Minibinder variants against an arrestin C-terminal-like domain protein

The target was an arrestin C-terminal-like domain-containing protein from Percomorphaceae fishes. Its site consisted mainly of strands, with an exposed strand edge, a charged loop and a neighboring nonpolar patch.

Target sequence: MFKHAIQNFSISFDSRVVNGKPTFSKGDMVTGHISFDLSKDTSVTSLTIKLKGGASVHWSSGSRKHRRYHSAKVDFFSSESAILQEKQGAISTGQEKLQAGRHVFPFSCQLPQGDFPSSFHGVHGQIEYTLTVSIHRPWHLSKDFVTELNFVNHVDTNKPDLWAPLIGSNSKTLCCLWCASGPITMTVKAEKTVFSPGETAKITCEFSNASSRTVTPRLKLQQKQAFFSHERTTAKVVCLHLASVTGESVGPNTSDVHSEIKLHIPSSASCTISHCSILEVHYNIEVSLCIKGSHDLTVLFPIILCDTPTHNPPSFLS

Starting 63-residue minibinder: MKLRLNREEFREVLEELARRFVFPRETLDELLSRLPDGGQAEIDIELDANGRIISIEIRPDRR

Here is the predicted structure of the unmutated complex.
């Protein structure tokens, strides 16, 4: 067995880790250490870091014989910097060899300034950020090591309307040919429009069931992923349910039922994405009364998911 | 199910999708602007057993 010159490559980041990925926001420095072993004294011309961010979408439609393919790609940025560079500011006398053994290099690179969307992996596309370490040697293809980063774009939460309650109501009367069935009504309130992954949303409900049926309330967190092809000639939307909870049933002819139903937002949920031209992510809380043998009675609350409240809460809340 | 829609019918469907918060209204306005004069849009809709939307695909037709 022969050995490759570069062995046991690893990279560590100084940042927090979420779901196994180093996590960053606008304006952060990406810092950490890289390490690798050399099996022999090795000439290295440079050690570079490349930061890349972009989005891509792809799906198909039609029959097996007449498939149409839809895709788009957007590059947000690509930047490269050196960790180790042989000819920085001076004439090199020759190639320096790194000795056999372990090498550890600190790195520090600035995420480009800009309003970039959060990392996301969806049904028909993704928003990805990568850091690539490249080891360049004379007369060799570069040796590249790629790490995926998690980028979080913070929503501006200093807008009072994001903290305003959402209120909705709906009603229906079941068709009954030989008797008057009273209405089924609900009035529901969410205390605010903005929530964080991991938060528990409190939904205040008033139910009235003047019908002969038992009705069952249910809350769902809905995620809508929207994908747009190149030149925006097609759009695809998928709707997913990320969480649900069922409240206490309301029996026939029962009025003035007051309930507080709590919906847990998964800590793994992605943030709302509205500033990417080919990929958007939006959220609703659906409040429904499930009526056996009839369509559900529904209220939808459009909400915004954002990561981590800032240290400066909105002044209108204090 | 599959729908082929003229401009007015397409607008009506897009307005309903906006009421269901499928897209922001400005996104639906952009999709409507892509339909050529006299063209038809195709919409594929998949529903679950309760009539909730699972997926939608929107294709403005080209002439």
């Amino acid at each position: 067995m022969f050995k490759h010159a570069i062995q046991n490559f690893s990279i560590s980041f100084d940042s927090r880790v979420v779901n196994g990925k180093p996590t960053f926001s606008k304006g952060d420095m990406v810092t950490g250490h890289i390490s690798f072993d050399l099996s022999k004294d090795t000439s290295v011309t440079s050690l570079t870091i490349k930061l890349k961010g972009g989005a891509s979408v792809h799906w198909s439609s039609g029959s097996r014989k007449h498939r149409r393919y839809h895709s788009a790609k957007v590059d947000f940025f690509s930047s490269e910097s050196a960790i180790l560079q042989e000819k920085q500011g001076a004439i090199s006398t020759g190639q320096e060899k790194l000795q056999a053994g372990r090498h550890v290099f600190p790195f520090s690179c600035q995420l480009p300034q800009g309003d970039f969307p959060s990392s996301f992996h969806g049904v028909h596309g993704q928003i990805e950020y990568t850091l690539t370490v490249s080891i360049h040697r004379p007369w060799h293809l570069s040796k590249d090591f790629v790490t995926e980063l998690n980028f979080v774009n913070h929503v501006d939460t200093n807008k009072p309307d994001l903290w305003a309650p959402l209120i909705g109501s709906n009603s229906k009367t079941l068709c009954c040919l030989w008797c008057a069935s009273g209405p089924i009504t609900m009035t529901v309130k969410a205390e605010k429009t903005v929530f964080s992954p991991g938060e528990t949303a409190k939904i205040t409900c008033e139910f009235s069931n003047a019908s002969s049926r038992t009705v069952t309330p249910r809350l769902k967190l809905q995620q809508k992923q929207a994908f747009f092809s190149h030149e925006r000639t097609t759009a695809k939307v998928v709707c997913l349910h990320l969480a649900s909870v069922t409240g206490e049933s309301v029996g026939p002819n029962t009025s003035d039922v007051h309930s507080e139903i709590k919906l847990h937002i998964p800590s793994s949920a992605s943030c709302t994405i509205s500033h990417c031209s080919i990929l958007e992510v939006h959220y609703n809380i659906e409040v429904s009364l499930c009526i056996k043998g009839s369509h559900d009675l529904t209220v939808l609350f459009p909400i915004i998911l954002c990561d981590t409240p800032t240290h400066n809460p909105p002044s209108f809340l204090s | 199910m599959k729908l082929r829609l003229n401009r007015e019918e397409f607008r009506e469907v897009l307005e309903e999708l906006a009421r269901r918060f499928v897209f922001p209204r400005e996104t639906l306005d952009e999709l409507l602007s892509r339909l050529p004069d006299g063209g038809q849009a195709e919409i594929d809709i998949e529903l679950d057993a309760n009539g909730r939307i699972i997926s939608i695909e929107i294709r403005p037709d080209r002439r």

Initially, the binder's third strand paired with target A235, V237 and C239, its second helix met target F228 and R232, and its loop residue F21 rested on target L300 and P302. All structures and effects here came from computational prediction, not measurement. Below, "the template" means the best design up to that point.

1. Once R34K was introduced in the second helix, the binder became a tighter binder in the prediction. The arginine had only grazed target E231 and R232, whereas the lysine hydrogen-bonded to the E231 backbone. That bond plausibly outweighed the loss of packing between binder L31 and target A235. This mutant became the template.

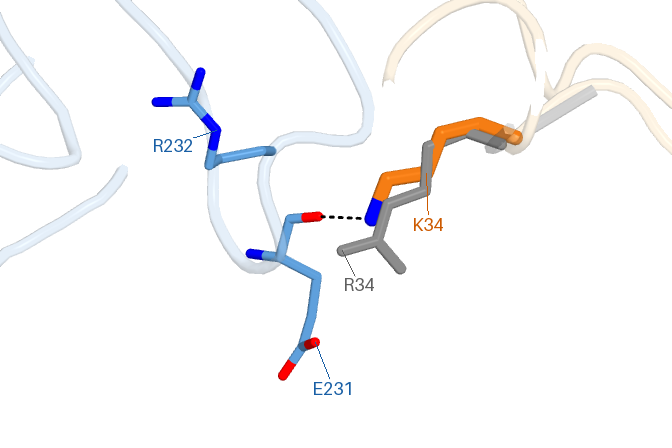
R34K near target E231 and R232, with the old side chain gray, the new one orange and target residues blue. Each close-up shows one of several predicted models, with close polar atoms joined by dashes; the text counts only contacts that most of the models share.

2. For the binder in complex with the target, N50K/R59K was predicted to reduce affinity sharply. Loop residue 50 went from brushing target H295 and D296 to having no stable partner. On the third strand, K59 hydrogen-bonded to target S61 but no longer packed on T234, and it still faced the like charge of R68. Binder E57 also lost its salt bridge to target K236, and binder R52 and I53 lost packing. Neither replacement could be blamed individually.

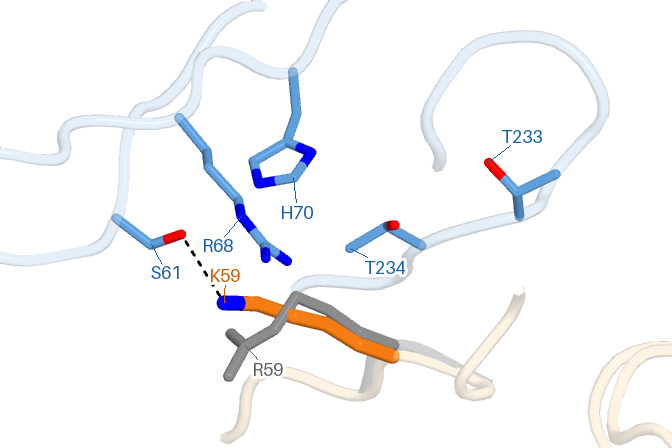
R59K with target S61, R68, H70, T233 and T234.

3. For this binder, R59E was binding-neutral in the model. The glutamate turned the repulsion with target R68 into a salt bridge, hydrogen-bonded to S61 and H70, and stayed against T234. However, binder E57 gave up its own hydrogen bond to H70, so the adjacent acids may partly have traded roles. The template kept R59.

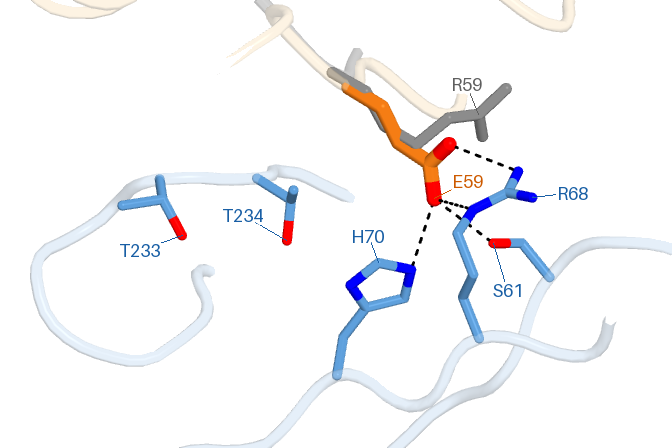
R59E with target S61, R68, H70, T233 and T234.

4. Against the template, N50Y/I56K/E57H was predicted to leave a far poorer binder. No reliable pose emerged, so the new contacts were unknown. Previously, N50 had been peripheral, I56 had paired with the backbone of target V237, and E57 had engaged target W59, S61, H70 and K236. Adding a charge to the pairing strand while removing its well-connected acid may have disrupted docking.

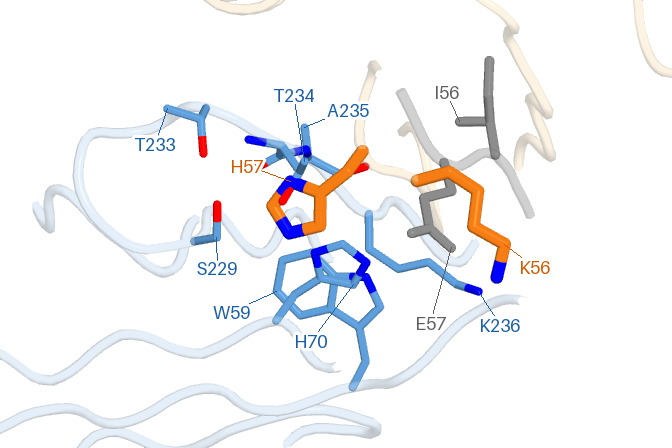
E57H and I56K, laid onto the earlier design's pose, with target residues including W59, H70, A235 and K236.

5. Once F21L/R59W/R62Y was introduced, the modelled binding became weaker. L21 retained the phenylalanine's contacts with target L300 and P302 and added N284. W59 packed on target R68 and T234 without the arginine's repulsion, but near the binder's end, Y62 left R68 and only skimmed T233. Binder F23 also came off target F228. The lost packing may have mattered, though the replacements were not separated.

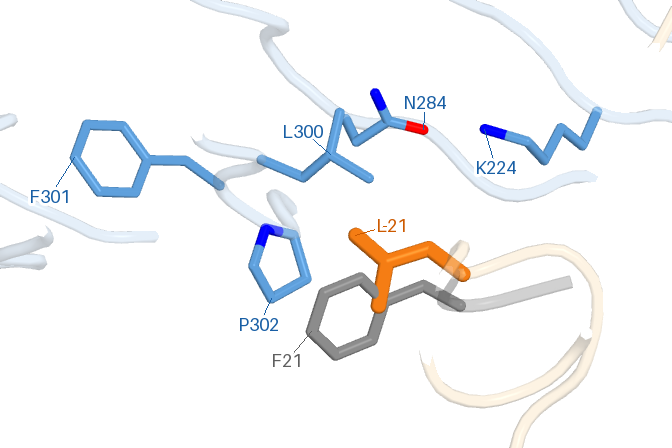
F21L with target K224, N284, L300, F301 and P302.

6. In the complex, F21L/P60L was computed to enhance affinity. L21 again reached target N284, L300 and P302. At the end of the third strand, P60 had hardly met target T233, whereas L60 packed against it and formed a backbone hydrogen bond. Proline lacks an amide hydrogen, so replacing it plausibly let the strand pairing extend. Binder P24 also settled on target H282, and binder R62 lost its repulsion with target R68, although binder R59 left target T234. Both replacements entered the template, with the credit shared.

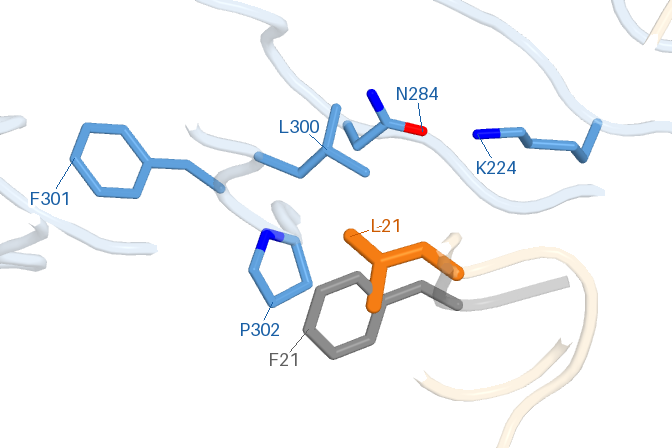
F21L with target K224, N284, L300, F301 and P302.

7. R20K/R52E made no appreciable difference to predicted binding. In the first helix, position 20 lost a backbone hydrogen bond to target K224. Loop residue R52 had formed salt bridges with target E286 and D296, and E52 faced them with like charge. Escaping the positive target K220 may have compensated, but the contacts did not really explain this tolerance. Neither replacement was kept.

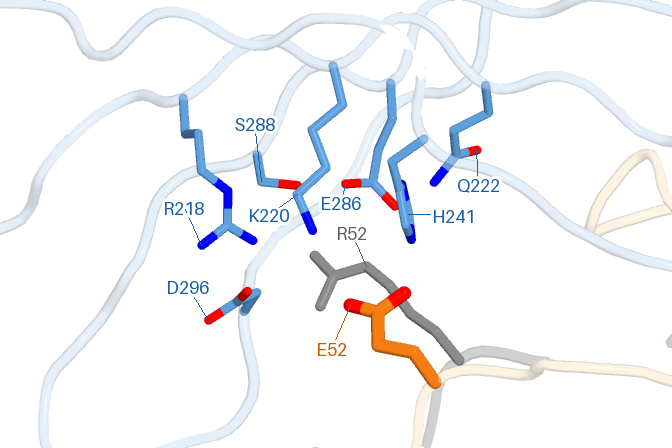
R52E with target residues including K220, E286 and D296.

8. Against the template, E30Y was predicted to leave a poorer binder. This second-helix glutamate had both packed and formed a salt bridge with target R232, and tyrosine preserved only the packing. Binder K34 also lost its bond to target E231. New contacts from binder F23 to target A226 and binder T27 to target E280 apparently could not replace those loop interactions.

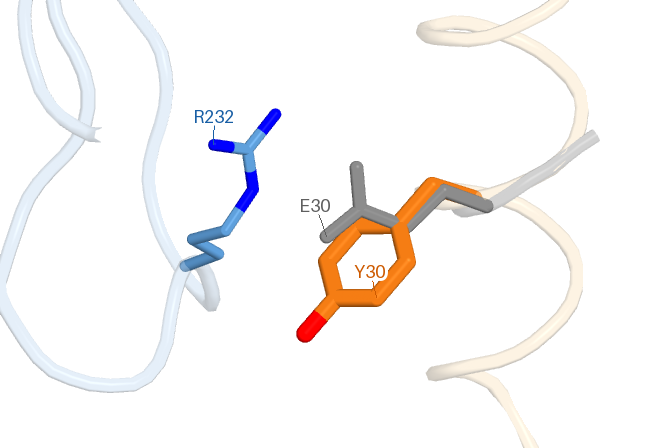
E30Y beside target R232.

9. With L21Y/E30W/E57Y, the binder was expected to bind more weakly. Y21 held target L300 and P302 but not N284. W30, like tyrosine before it, lay on target R232 without a salt bridge, and the bond from binder K34 to target E231 vanished again. Y57 packed on target S61 and H70 in place of the glutamate's hydrogen bonds and K236 salt bridge. Despite some gains elsewhere, exchanging acids for rings seemed a poor fit for these basic surroundings.

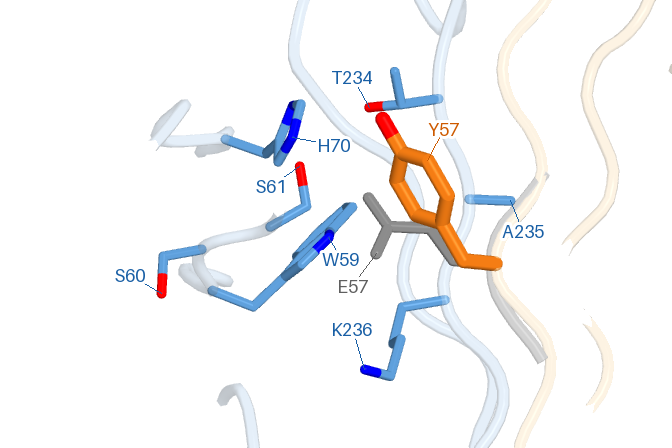
E57Y with target residues including W59, S61, H70 and K236.

10. In the modelled complex, F23Y was an affinity-reducing change. This loop residue packed on target F228 and V237 both before and after, and binder L21 even gained a backbone hydrogen bond to target K224. The contacts left the decline unexplained, though placing a hydroxyl against a nonpolar patch could have carried a desolvation cost.

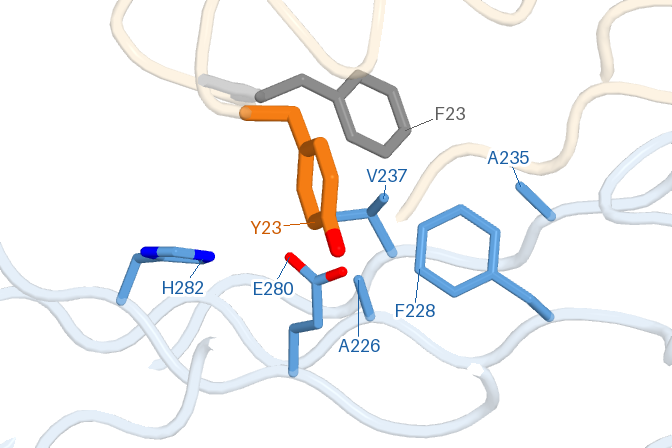
F23Y with target residues including F228, V237, E280 and H282.

11. For this binder, P24D/R62Q was predicted to be binding-neutral. Loop residue 24 lost its packing on target H282, and position 62 went from packing on target T233 to grazing it. Meanwhile, binder V22 reached target K224 and binder K34 reached T233, perhaps offsetting those losses. The template was unchanged.

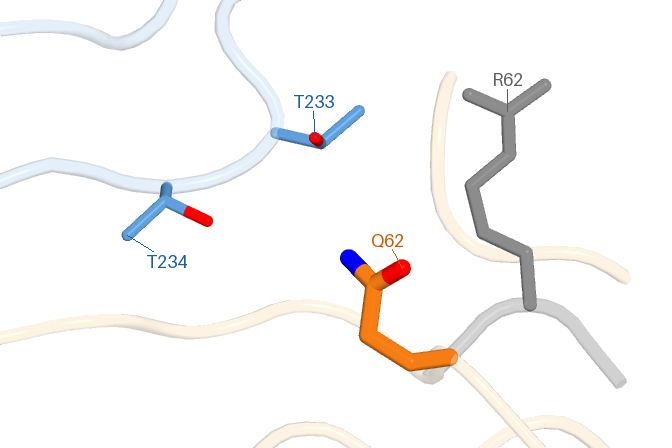
R62Q with target T233 and T234, the old binder laid onto the new pose.

12. Against the template, R52K left predicted affinity essentially unchanged. Lysine preserved the salt bridges to target E286 and D296, while losing both the packing on E286 and the repulsion with K220. Together with mutant 7, this suggested that charge at position 52 mattered little. The arginine stayed.

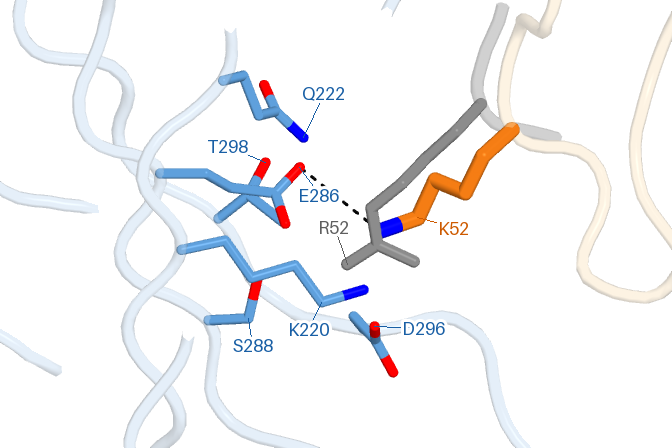
R52K with target residues including K220, E286 and D296.

13. Once F23K/E30Q/E42W was introduced, the binder became much weaker in the prediction. K23 abandoned target F228 and V237 for a salt bridge with E280 and packing on H282. Q30 hydrogen-bonded to target R232 instead of pairing charges, and on the second strand, W42 found no lasting partner where glutamate had bridged to target R68. Binder L21 also left target N284, L300 and P302, suggesting that the nonpolar loop had been displaced.

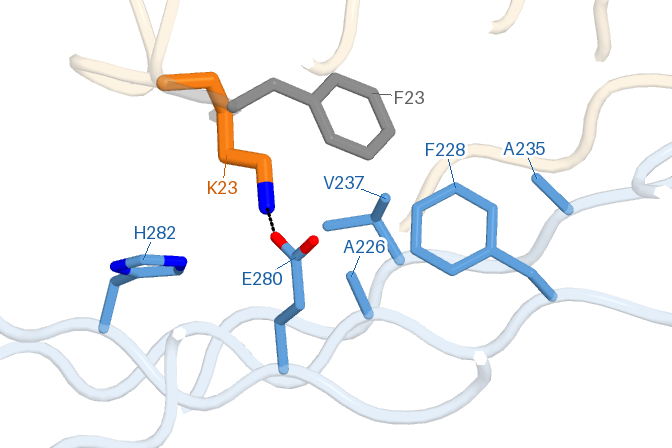
F23K with target residues including F228, V237, E280 and H282.

14. For the binder in complex with the target, L31F was computed to be affinity-neutral. The second-helix leucine had scarcely reached target R232, while the larger ring packed on A235. Binder K34 now sat near the like charge of target R232, possibly cancelling the benefit. This mutant was not adopted.

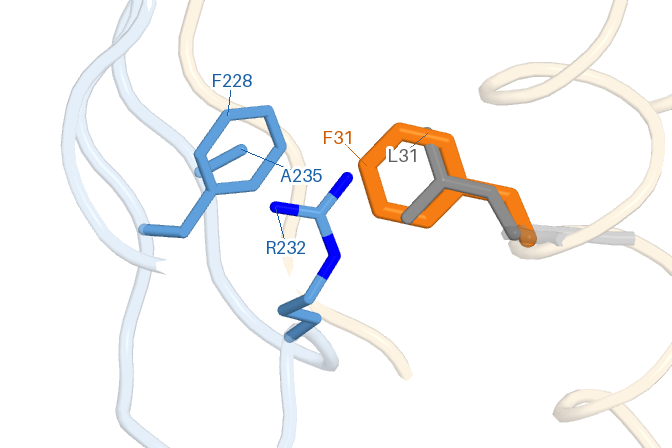
L31F with target F228, R232 and A235.

15. For this binder, F23I/L31F/I56V helped predicted binding. I23 gave up packing on target F228 and only grazed V237, F31 covered target T233 and A235, and V56 maintained the backbone bond to V237. Binder V22 gained target C239 as binder I53 lost it, and binder R59 returned to target T234. Since L31F alone had been neutral, the smaller residues at 23 and 56 may have let the ring and its neighbors seat better. All three entered the template.

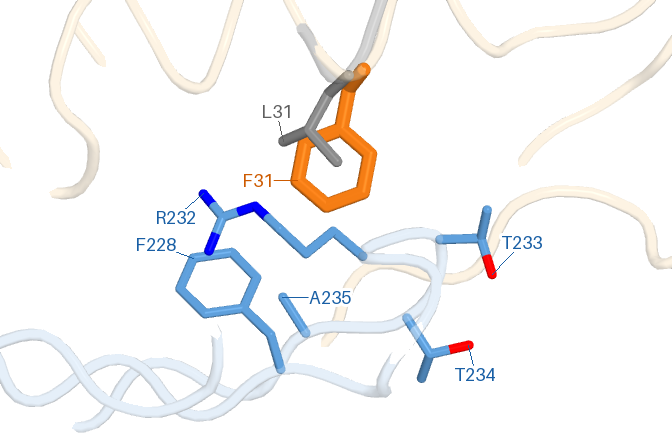
L31F with target F228, R232, T233, T234 and A235.

16. Against the template, V22Y/K34E was predicted to leave a far poorer binder. Y22 shifted from the valine's place on target V237 and C239 to L300 and P302, while binder L21 lost those partners and N284. The bulky ring had apparently displaced its neighbor. E34 removed the repulsion with target R232 but also lost the hydrogen bond to E231. Either replacement could have contributed, and new contacts from binder I23, T27 and F31 did not make up the loss.

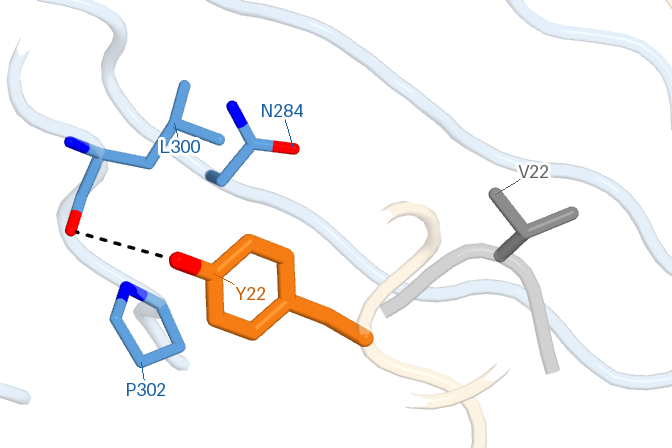
V22Y with target N284, L300 and P302, the old binder laid onto the new pose.

The best design overall was mutant 15, carrying F21L/F23I/L31F/R34K/I56V/P60L. It had a confidently modelled interface and was predicted to bind far better than the starting binder.

Final sequence: MKLRLNREEFREVLEELARRLVIPRETLDEFLSKLPDGGQAEIDIELDANGRIISVEIRLDRR

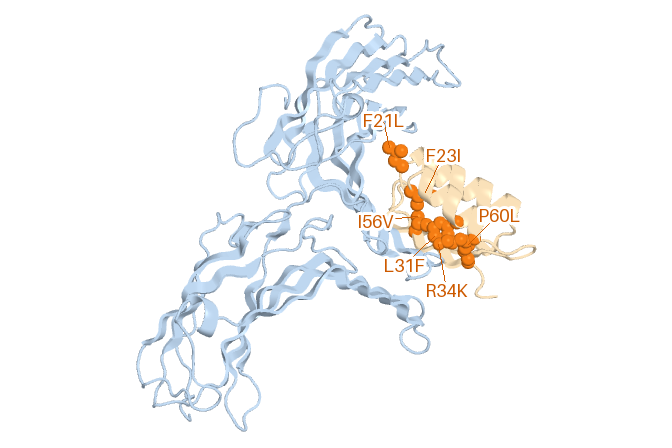
The final complex, with the target pale blue, the binder pale orange and side chains that differ from the start as orange spheres.

For this target, the predictions favored backbone pairing from binder positions 54, 56, 58 and 60 to target C239, V237, A235 and T233, with nonpolar side chains there and leucine over proline at 60. They favored a compact nonpolar loop, with L21 on target L300 and P302 and V22 on V237 and C239. F31 over target A235 paid off in combination with I23 and V56. Among polar contacts, they favored an acid at 30 for target R232, lysine at 34 for the E231 backbone, and glutamate at 57 near target W59, H70 and K236. Binder positions 52 and 59 tolerated charge reversal.

The clearest things to avoid were tyrosine at 23 and an aromatic in place of E30. Bulk at 22, lysine at 23 or 56, and loss of E57 were also suspect, although these appeared only alongside other replacements.